The target was a DUF2007 domain-containing protein from Alphaproteobacteria.

Target sequence: MALVCVETLFSPVEAEIARTRLEAAGIDALLFDAGIASLIGPGVSGIRLMVLAEDEASARRLLADPA

Starting minibinder sequence: PSIKEYEEKQNEVKNAKSIEEMGFISLNLWAEVLRAKKREPGGKEVLKKIYKKFREISYIVRNSTDEKKARKEILKLLEEIKKLIQ

In silico complex, binder last:
């Protein structure tokens, strides 16, 4: 699989902030829910921040750095 | 991906048994498209448009409870993306 999950977030707002941080640094990222879990409501399912495997190191480095 | 590979993924979405499956197929297709397009000259603006459409698909998968509507909307976006690749 050429995709990796670099962070799991539990708030849609926080997930979009993280995705946008990656996008601003030139790293394409998509948010992915576990489908069944998304039906039981926000805060129960994790939102997976997915990037290409080749971008994993850069993404993890950026996300580990406090804003 | 080749046009044939792309159309095979469209058929998988058409026959998918859940919104989650549609999302997984679309996510894998996104990775293949980005990898292929990164190696082509002059593709940056097209890549931006393609990424935005995959973001729309991601939103549908995260927020839809109506499988028939989600399938229709996702297939429409995938067709638009195919036209951008061609």

All structures and effects on binding were predicted computationally, and none was measured.

## Step 1: positions 20, 51, 54 and 62

With Glu20 to Gln, Tyr51 to Leu, Phe54 to Tyr and Arg62 to Lys, the binder was predicted to bind less avidly than the starting design, which remained the running best. Binder Tyr51 had hydrogen-bonded to target Arg19 and the Ala29 backbone, which a leucine side chain cannot do. That loss may have mattered, but the variant could not be placed reliably, and the edits' effects were inseparable.

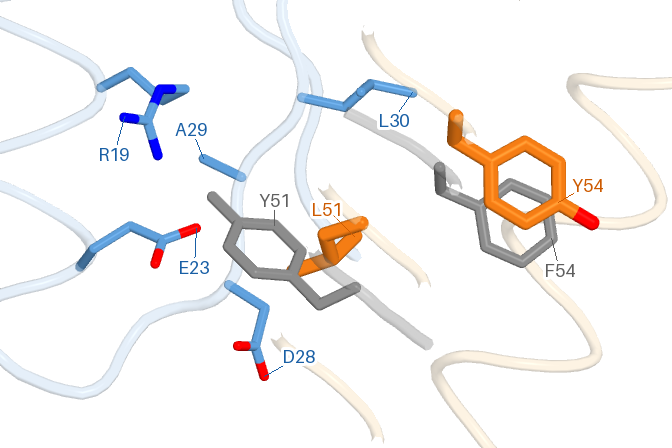
Binder Tyr51 to Leu and Phe54 to Tyr, with old side chains in gray, new ones in orange, and target residues, including Arg19, Ala29 and Leu30, in blue. These views use one predicted model apiece and draw its polar contacts as dashes; the description keeps to bonds found in a majority of the models.

## Step 2: position 30

Our calculations indicated that Trp30 to Ile strongly disfavored complex formation. From the binder's second helix, Trp30 had rested against target Leu3, Asp28, Ala29 and Leu30. Isoleucine is also hydrophobic, but probably could not cover the patch spanned by the broad indole ring.

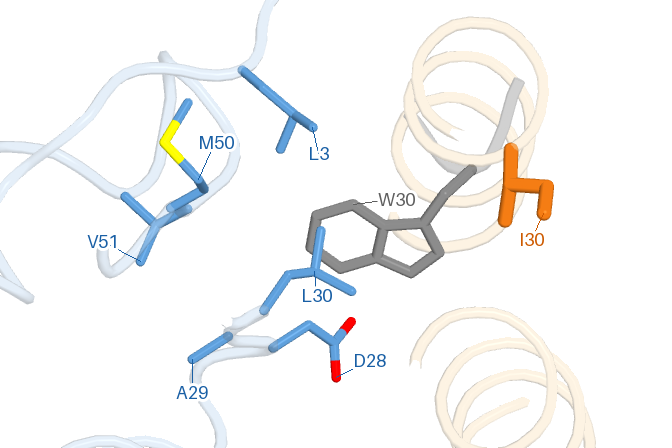
Binder Trp30 to Ile, with target Leu3, Asp28, Ala29 and Leu30.

## Step 3: positions 23 and 34

After Gly23 to Phe and Leu34 to Val, predicted binding was better, and this variant became the running best. Both positions lay in the second helix. Phe23 leaned on target Phe32, which glycine had only grazed, while Val34 met target Leu52 where leucine had met Asp28. Binder Glu20 and Phe24 also reached target Ile36 and Leu39, respectively, though binder Leu27 lost target Met50. Neither edit could be credited alone.

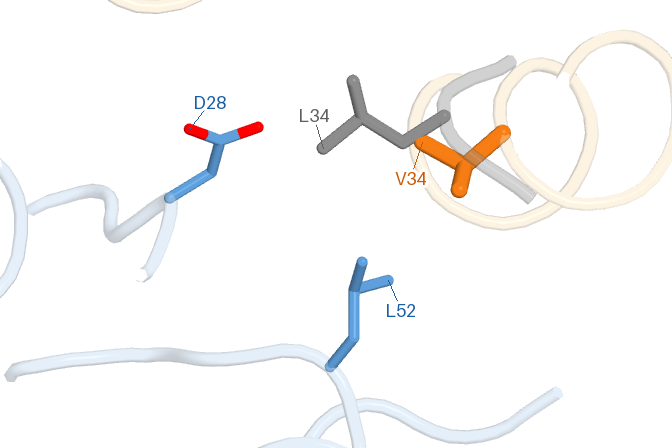
Binder Leu34 to Val, with target Asp28 and Leu52.

## Step 4: positions 51 and 54

For Tyr51 to Trp with Phe54 to Trp, binding was expected to fall sharply. Both original rings projected from the binder's third helix onto target Leu30. Two larger rings may have crowded that spot, although no dependable complex emerged to show it.

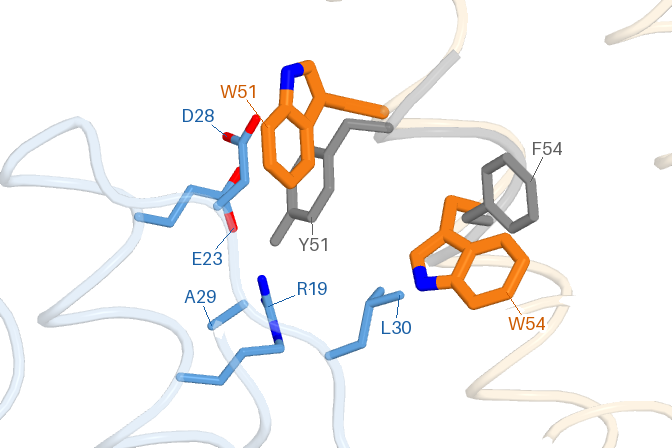
Binder Tyr51 to Trp and Phe54 to Trp, overlaid on the earlier pose, with target Arg19, Asp28 and Leu30.

## Step 5: position 27

The binder with Leu27 to Phe was predicted to bind far less avidly than the running best. Leu27, in the second helix, had nestled among target Leu3, Leu30 and Phe32. Since phenylalanine preserved the hydrophobic character, its larger, flatter shape was the likelier problem.

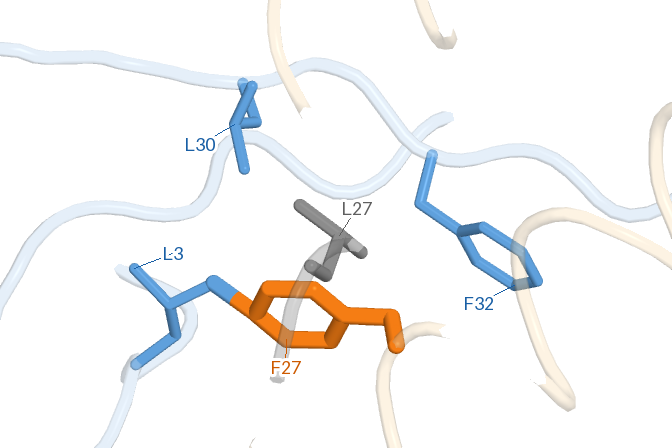
Binder Leu27 to Phe, with target Leu3, Leu30 and Phe32.

## Step 6: position 51

Calculations indicated that Tyr51 to Trp alone strongly disfavored the complex, so a large loss did not require step 4's second edit. Besides making its hydrogen bonds, the binder's tyrosine had lain against target Glu23, Asp28, Ala29 and Leu30. A bulkier ring with different hydrogen-bonding geometry probably fitted this partly polar site poorly.

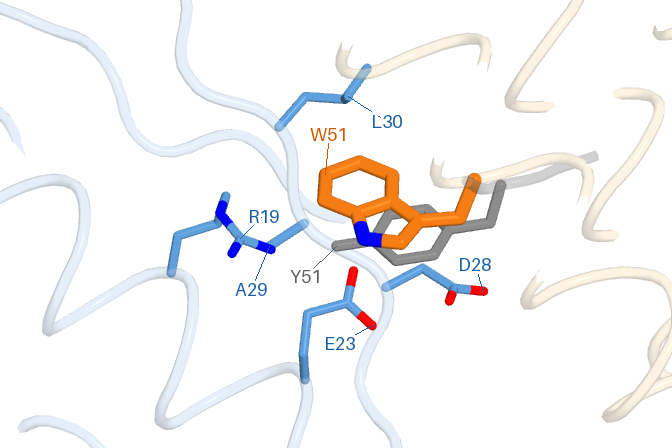
Binder Tyr51 to Trp, with target Arg19, Glu23, Asp28, Ala29 and Leu30.

## Step 7: position 31

Modelled binding after Ala31 to Trp was much worse than that of the running best. The alanine's methyl group, on the second helix, had sat directly against target Leu3. An indole in so close a space would plausibly hold the helix away from the target.

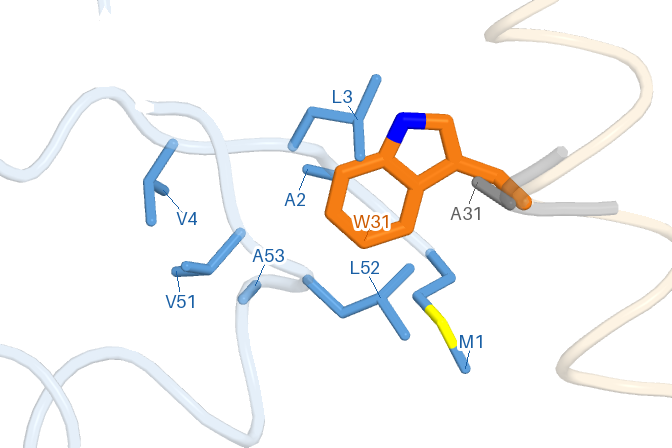
Binder Ala31 to Trp, overlaid on the earlier pose, with target Leu3, Val51 and Leu52.

## Step 8: positions 23 and 55

For Phe23 to Arg with Arg55 to Lys, the model expected a steep fall in binding. The first edit put a charge where a ring had met target Phe32. The second shortened a third-helix side chain that had lain along target Arg19 and formed a salt bridge with target Glu23. Either could have been responsible.

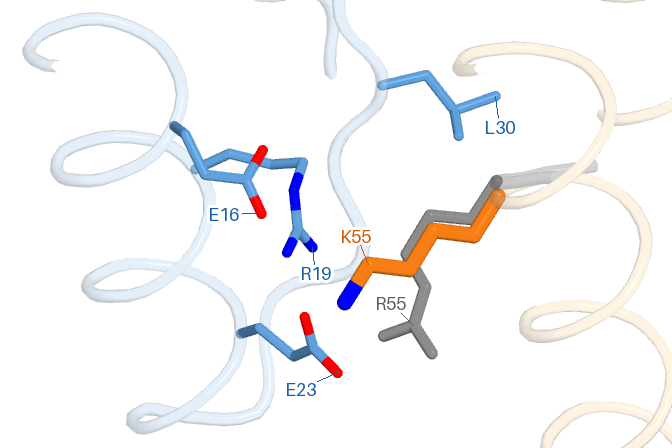
Binder Arg55 to Lys, overlaid on the earlier pose, with target Arg19 and Glu23.

## Step 9: positions 51 and 55

With Tyr51 to Ile and Arg55 to Asn, the binder was expected to bind far less avidly than the running best. Isoleucine lacked the hydroxyl for bonding to target Arg19 and Ala29, and asparagine lacked the charge for pairing with target Glu23. The third helix probably lost polar anchoring, though each edit's share was unknown.

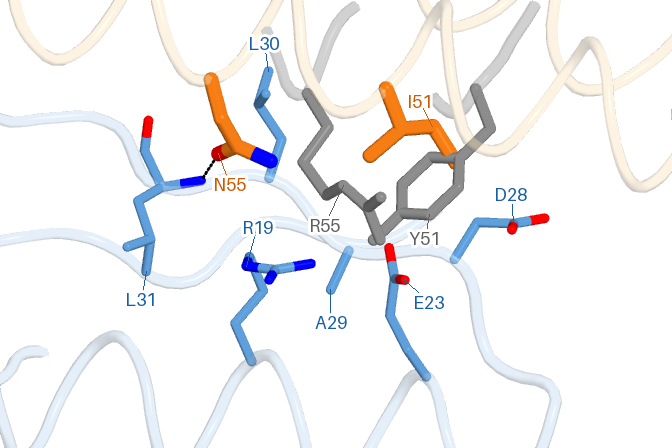
Binder Tyr51 to Ile and Arg55 to Asn, with target Arg19, Glu23 and Ala29.

## Step 10: position 55

Our calculations indicated that Arg55 to Val heavily disfavored complex formation. Binder Arg55 had been close to the like charge of target Arg19, so removing it might have relieved repulsion. The result suggested that its long reach and its salt bridge to target Glu23 outweighed that cost. Valine's poor suitability for helices may also have contributed.

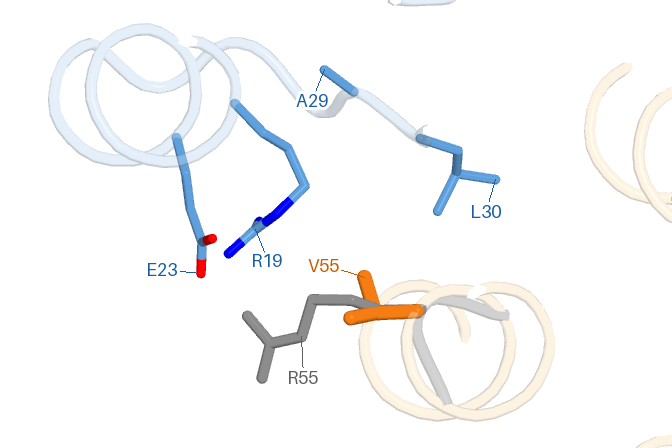
Binder Arg55 to Val, overlaid on the earlier pose, with target Arg19 and Glu23.

## Step 11: position 24

Predicted binding after Phe24 to Leu was far worse, and the step 3 design stayed the running best. Phe24 had extended from the second helix to target Phe32 and Leu39. The smaller, nonaromatic leucine may have covered that hydrophobic surface inadequately, but its placement was too uncertain to tell.

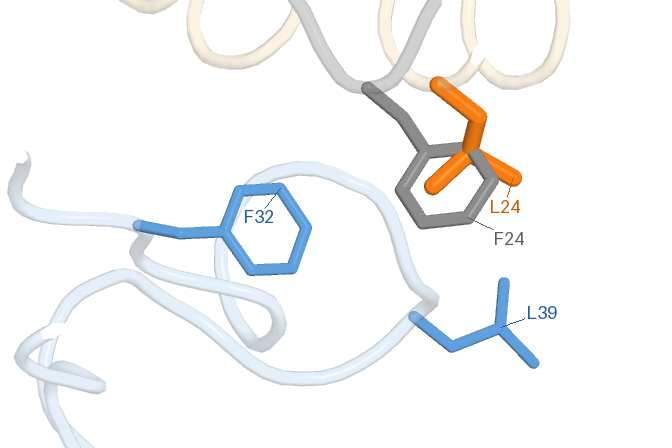
Binder Phe24 to Leu, with target Phe32 and Leu39.

## Step 12: position 38

For Lys38 to Arg, binding was expected to rise, and the edit was carried forward. On the second helix, lysine had paired with target Glu54, whereas arginine bridged target Asp28 and Asp55. Its wide guanidinium group probably suited this acidic cluster better. The binder also shifted, bringing its Val34 against target Asp28 and drawing its Phe24 off target Phe32, so the salt bridges may not have been the whole explanation.

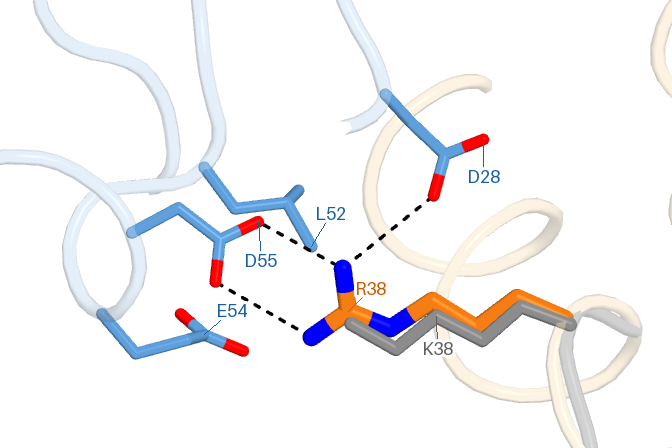
Binder Lys38 to Arg, with the old binder overlaid on the new pose, beside target Asp28, Glu54 and Asp55.

## Step 13: position 20

The binder with Glu20 to His was predicted to bind about as avidly as the running best, and the edit was not kept. Glu20 had only brushed target Ile36 and Leu39. Histidine settled against Ile36 and hydrogen-bonded to its backbone, while binder Phe24 lost target Met1. The gain and loss may have cancelled.

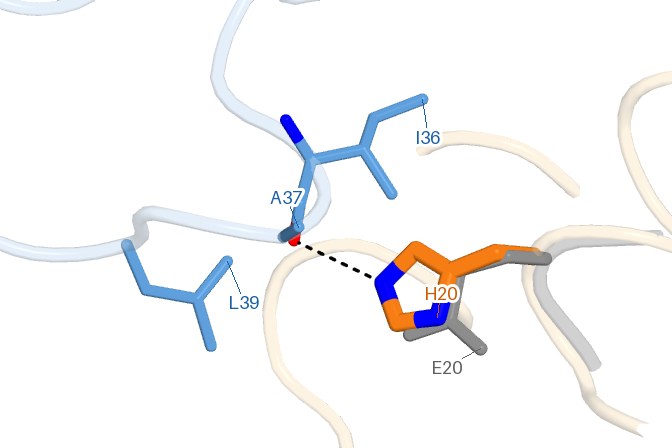
Binder Glu20 to His, with target Ile36, Ala37 and Leu39.

## Step 14: positions 20, 27, 34 and 54

Calculations indicated that Glu20 to Ala, Leu27 to Met, Val34 to Asn and Phe54 to Leu together greatly disfavored the complex. Binder Glu20 and Phe54 had made only glancing contact, and Val34 had met target Asp28. Binder Leu27, seated among target Leu3, Leu30 and Phe32, was a plausible source of the loss given step 5, but its edit was not isolated.

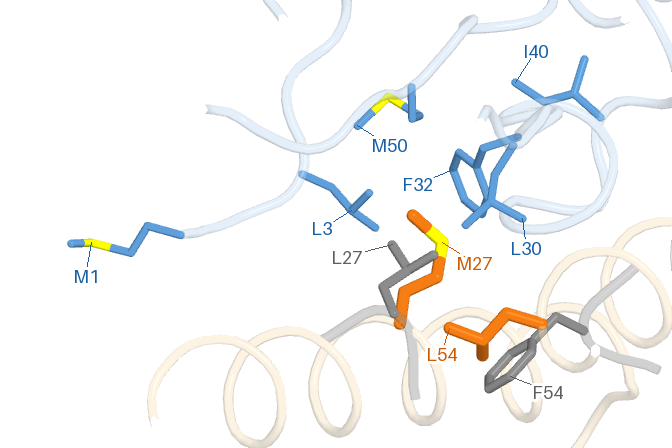
Binder Leu27 to Met and Phe54 to Leu, with target Leu3, Leu30, Phe32 and Met50.

## Step 15: positions 20, 35, 51 and 61

After Glu20 to Val, Arg35 to Gly, Tyr51 to Asn and Val61 to Ser, computed binding was better, and all four edits entered the running best. Val20 lay against target Phe32 and Ala34. Asn51 hydrogen-bonded to target Asp28, replacing tyrosine's bond to target Arg19. Gly35 gave up a salt bridge to target Glu54, and Ser61 lost contact with target Ile36.

As the binder repositioned, its Arg38 picked up target Glu54 and its Phe54 closed onto target Leu30. The rearrangement may have repaid the losses, but no single edit could be credited.

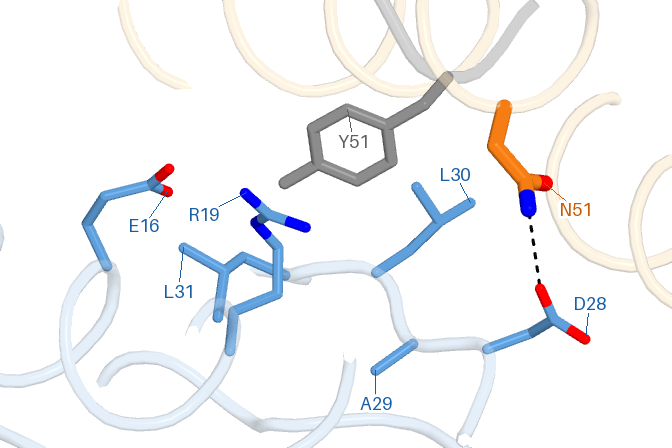
Binder Tyr51 to Asn, with target Arg19, Asp28 and Leu30.

## Step 16: position 39

For Arg39 to Lys, the model expected binding to hold, and arginine was retained. This second-helix residue had only skimmed target Met1, and lysine found no lasting partner. Little seemed to be at stake in this exchange of positive side chains.

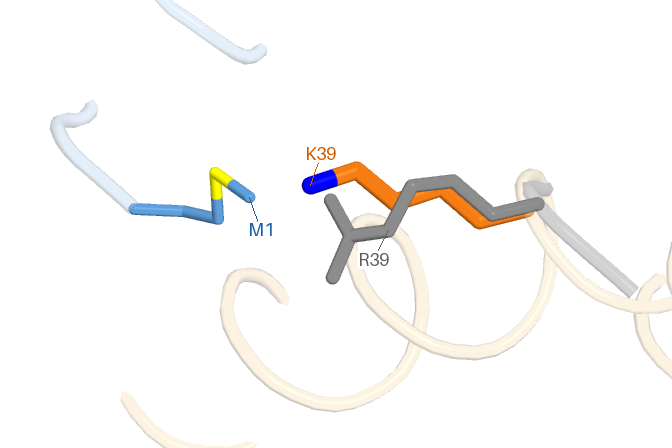
Binder Arg39 to Lys, with target Met1.

## Step 17: position 32

With Glu32 to Ser, the binder was predicted to bind roughly as avidly as the running best, which stayed unchanged. Either residue at this second-helix position made only faint contact with target Met1, suggesting that length and charge mattered little there.

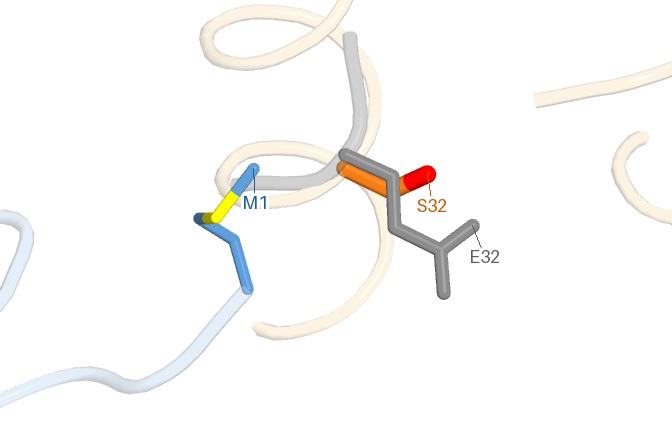
Binder Glu32 to Ser, with target Met1.

## Step 18: position 23

Our calculations indicated that Phe23 to Gly favored complex formation, and this return to the starting residue was kept. Position 23 lost most of its contact with target Phe32, while binder Arg62 gained contact with that ring. Removing the bulk may have let the third helix approach, though the contacts did not fully explain the gain. Whether Phe23 had helped in step 3's different background remained open.

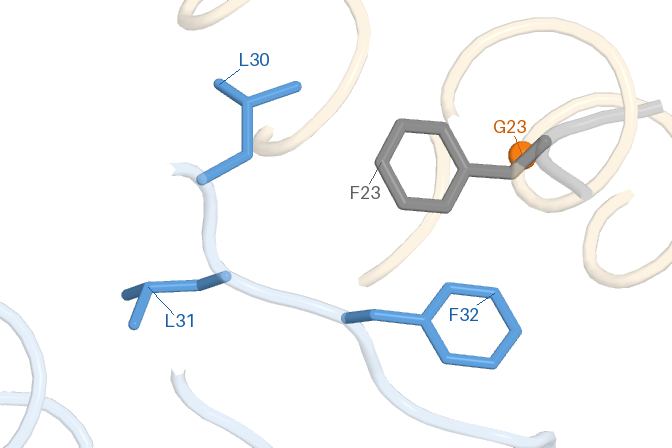
Binder Phe23 to Gly, with target Leu30, Leu31 and Phe32.

## Step 19: position 30

Predicted binding after Trp30 to Leu was far worse than that of the running best, so tryptophan stayed. It had still covered target Leu3, Asp28, Ala29 and Leu30. As with isoleucine in step 2, a smaller aliphatic side chain apparently could not replace the indole.

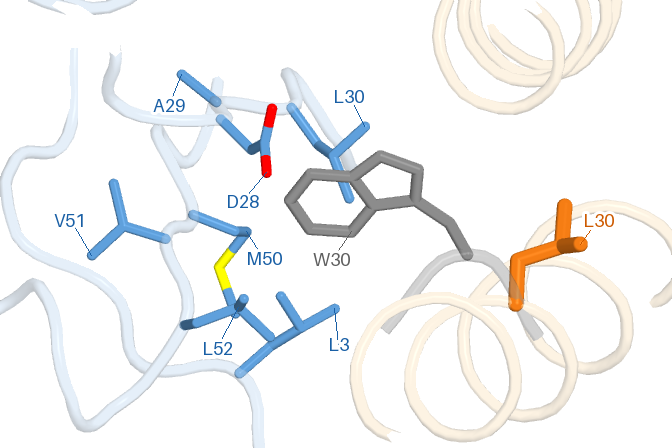
Binder Trp30 to Leu, with target Leu3, Asp28, Ala29 and Leu30.

## The overall best design

The step 18 design ranked highest: PSIKEYEEKQNEVKNAKSIVEMGFISLNLWAEVVGAKRREPGGKEVLKKINKKFREISYISRNSTDEKKARKEILKLLEEIKKLIQ

It differed from the start by Glu20 to Val, Leu34 to Val, Arg35 to Gly, Lys38 to Arg, Tyr51 to Asn and Val61 to Ser. Its predicted binding was far better than the start's, and its interface was modelled with confidence.

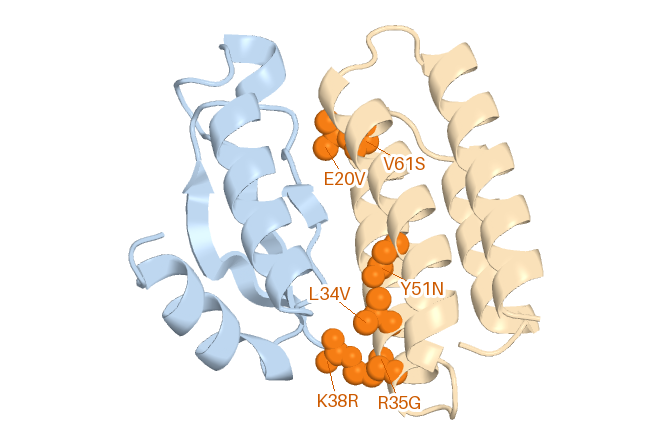
The whole final complex, with the target pale blue, the binder pale orange and side chains that differ from the start as orange spheres.

## What the target wanted

The predictions favored a closely fitted hydrophobic face on the binder's second helix, set against target strand residues Leu3, Leu30 and Phe32. That face called for a broad indole at Trp30, a branched aliphatic chain at Leu27, a small residue at Ala31 and an aromatic ring at Phe24. Binder Val20 and Val34 flanked it, though neither was tested alone, and glycine was preferred to phenylalanine at position 23 in the final background.

Around this core, the predictions favored arginine at binder position 38, facing target Asp28, Glu54 and Asp55, and at position 55, facing target Glu23. Every running best had a hydrogen-bonding tyrosine or asparagine at binder position 51. Binder Phe54, Ser58 and Arg62 completed the interface along target Leu30 to Asp33, offering a ring, a hydrogen bond to the backbone and a long side chain, but their individual importance was not established.

The changes to avoid, according to the predictions, were added aromatic bulk at binder positions 27, 31 and 51, smaller aliphatic replacements for Phe24 or Trp30, and a short, uncharged side chain in place of Arg55.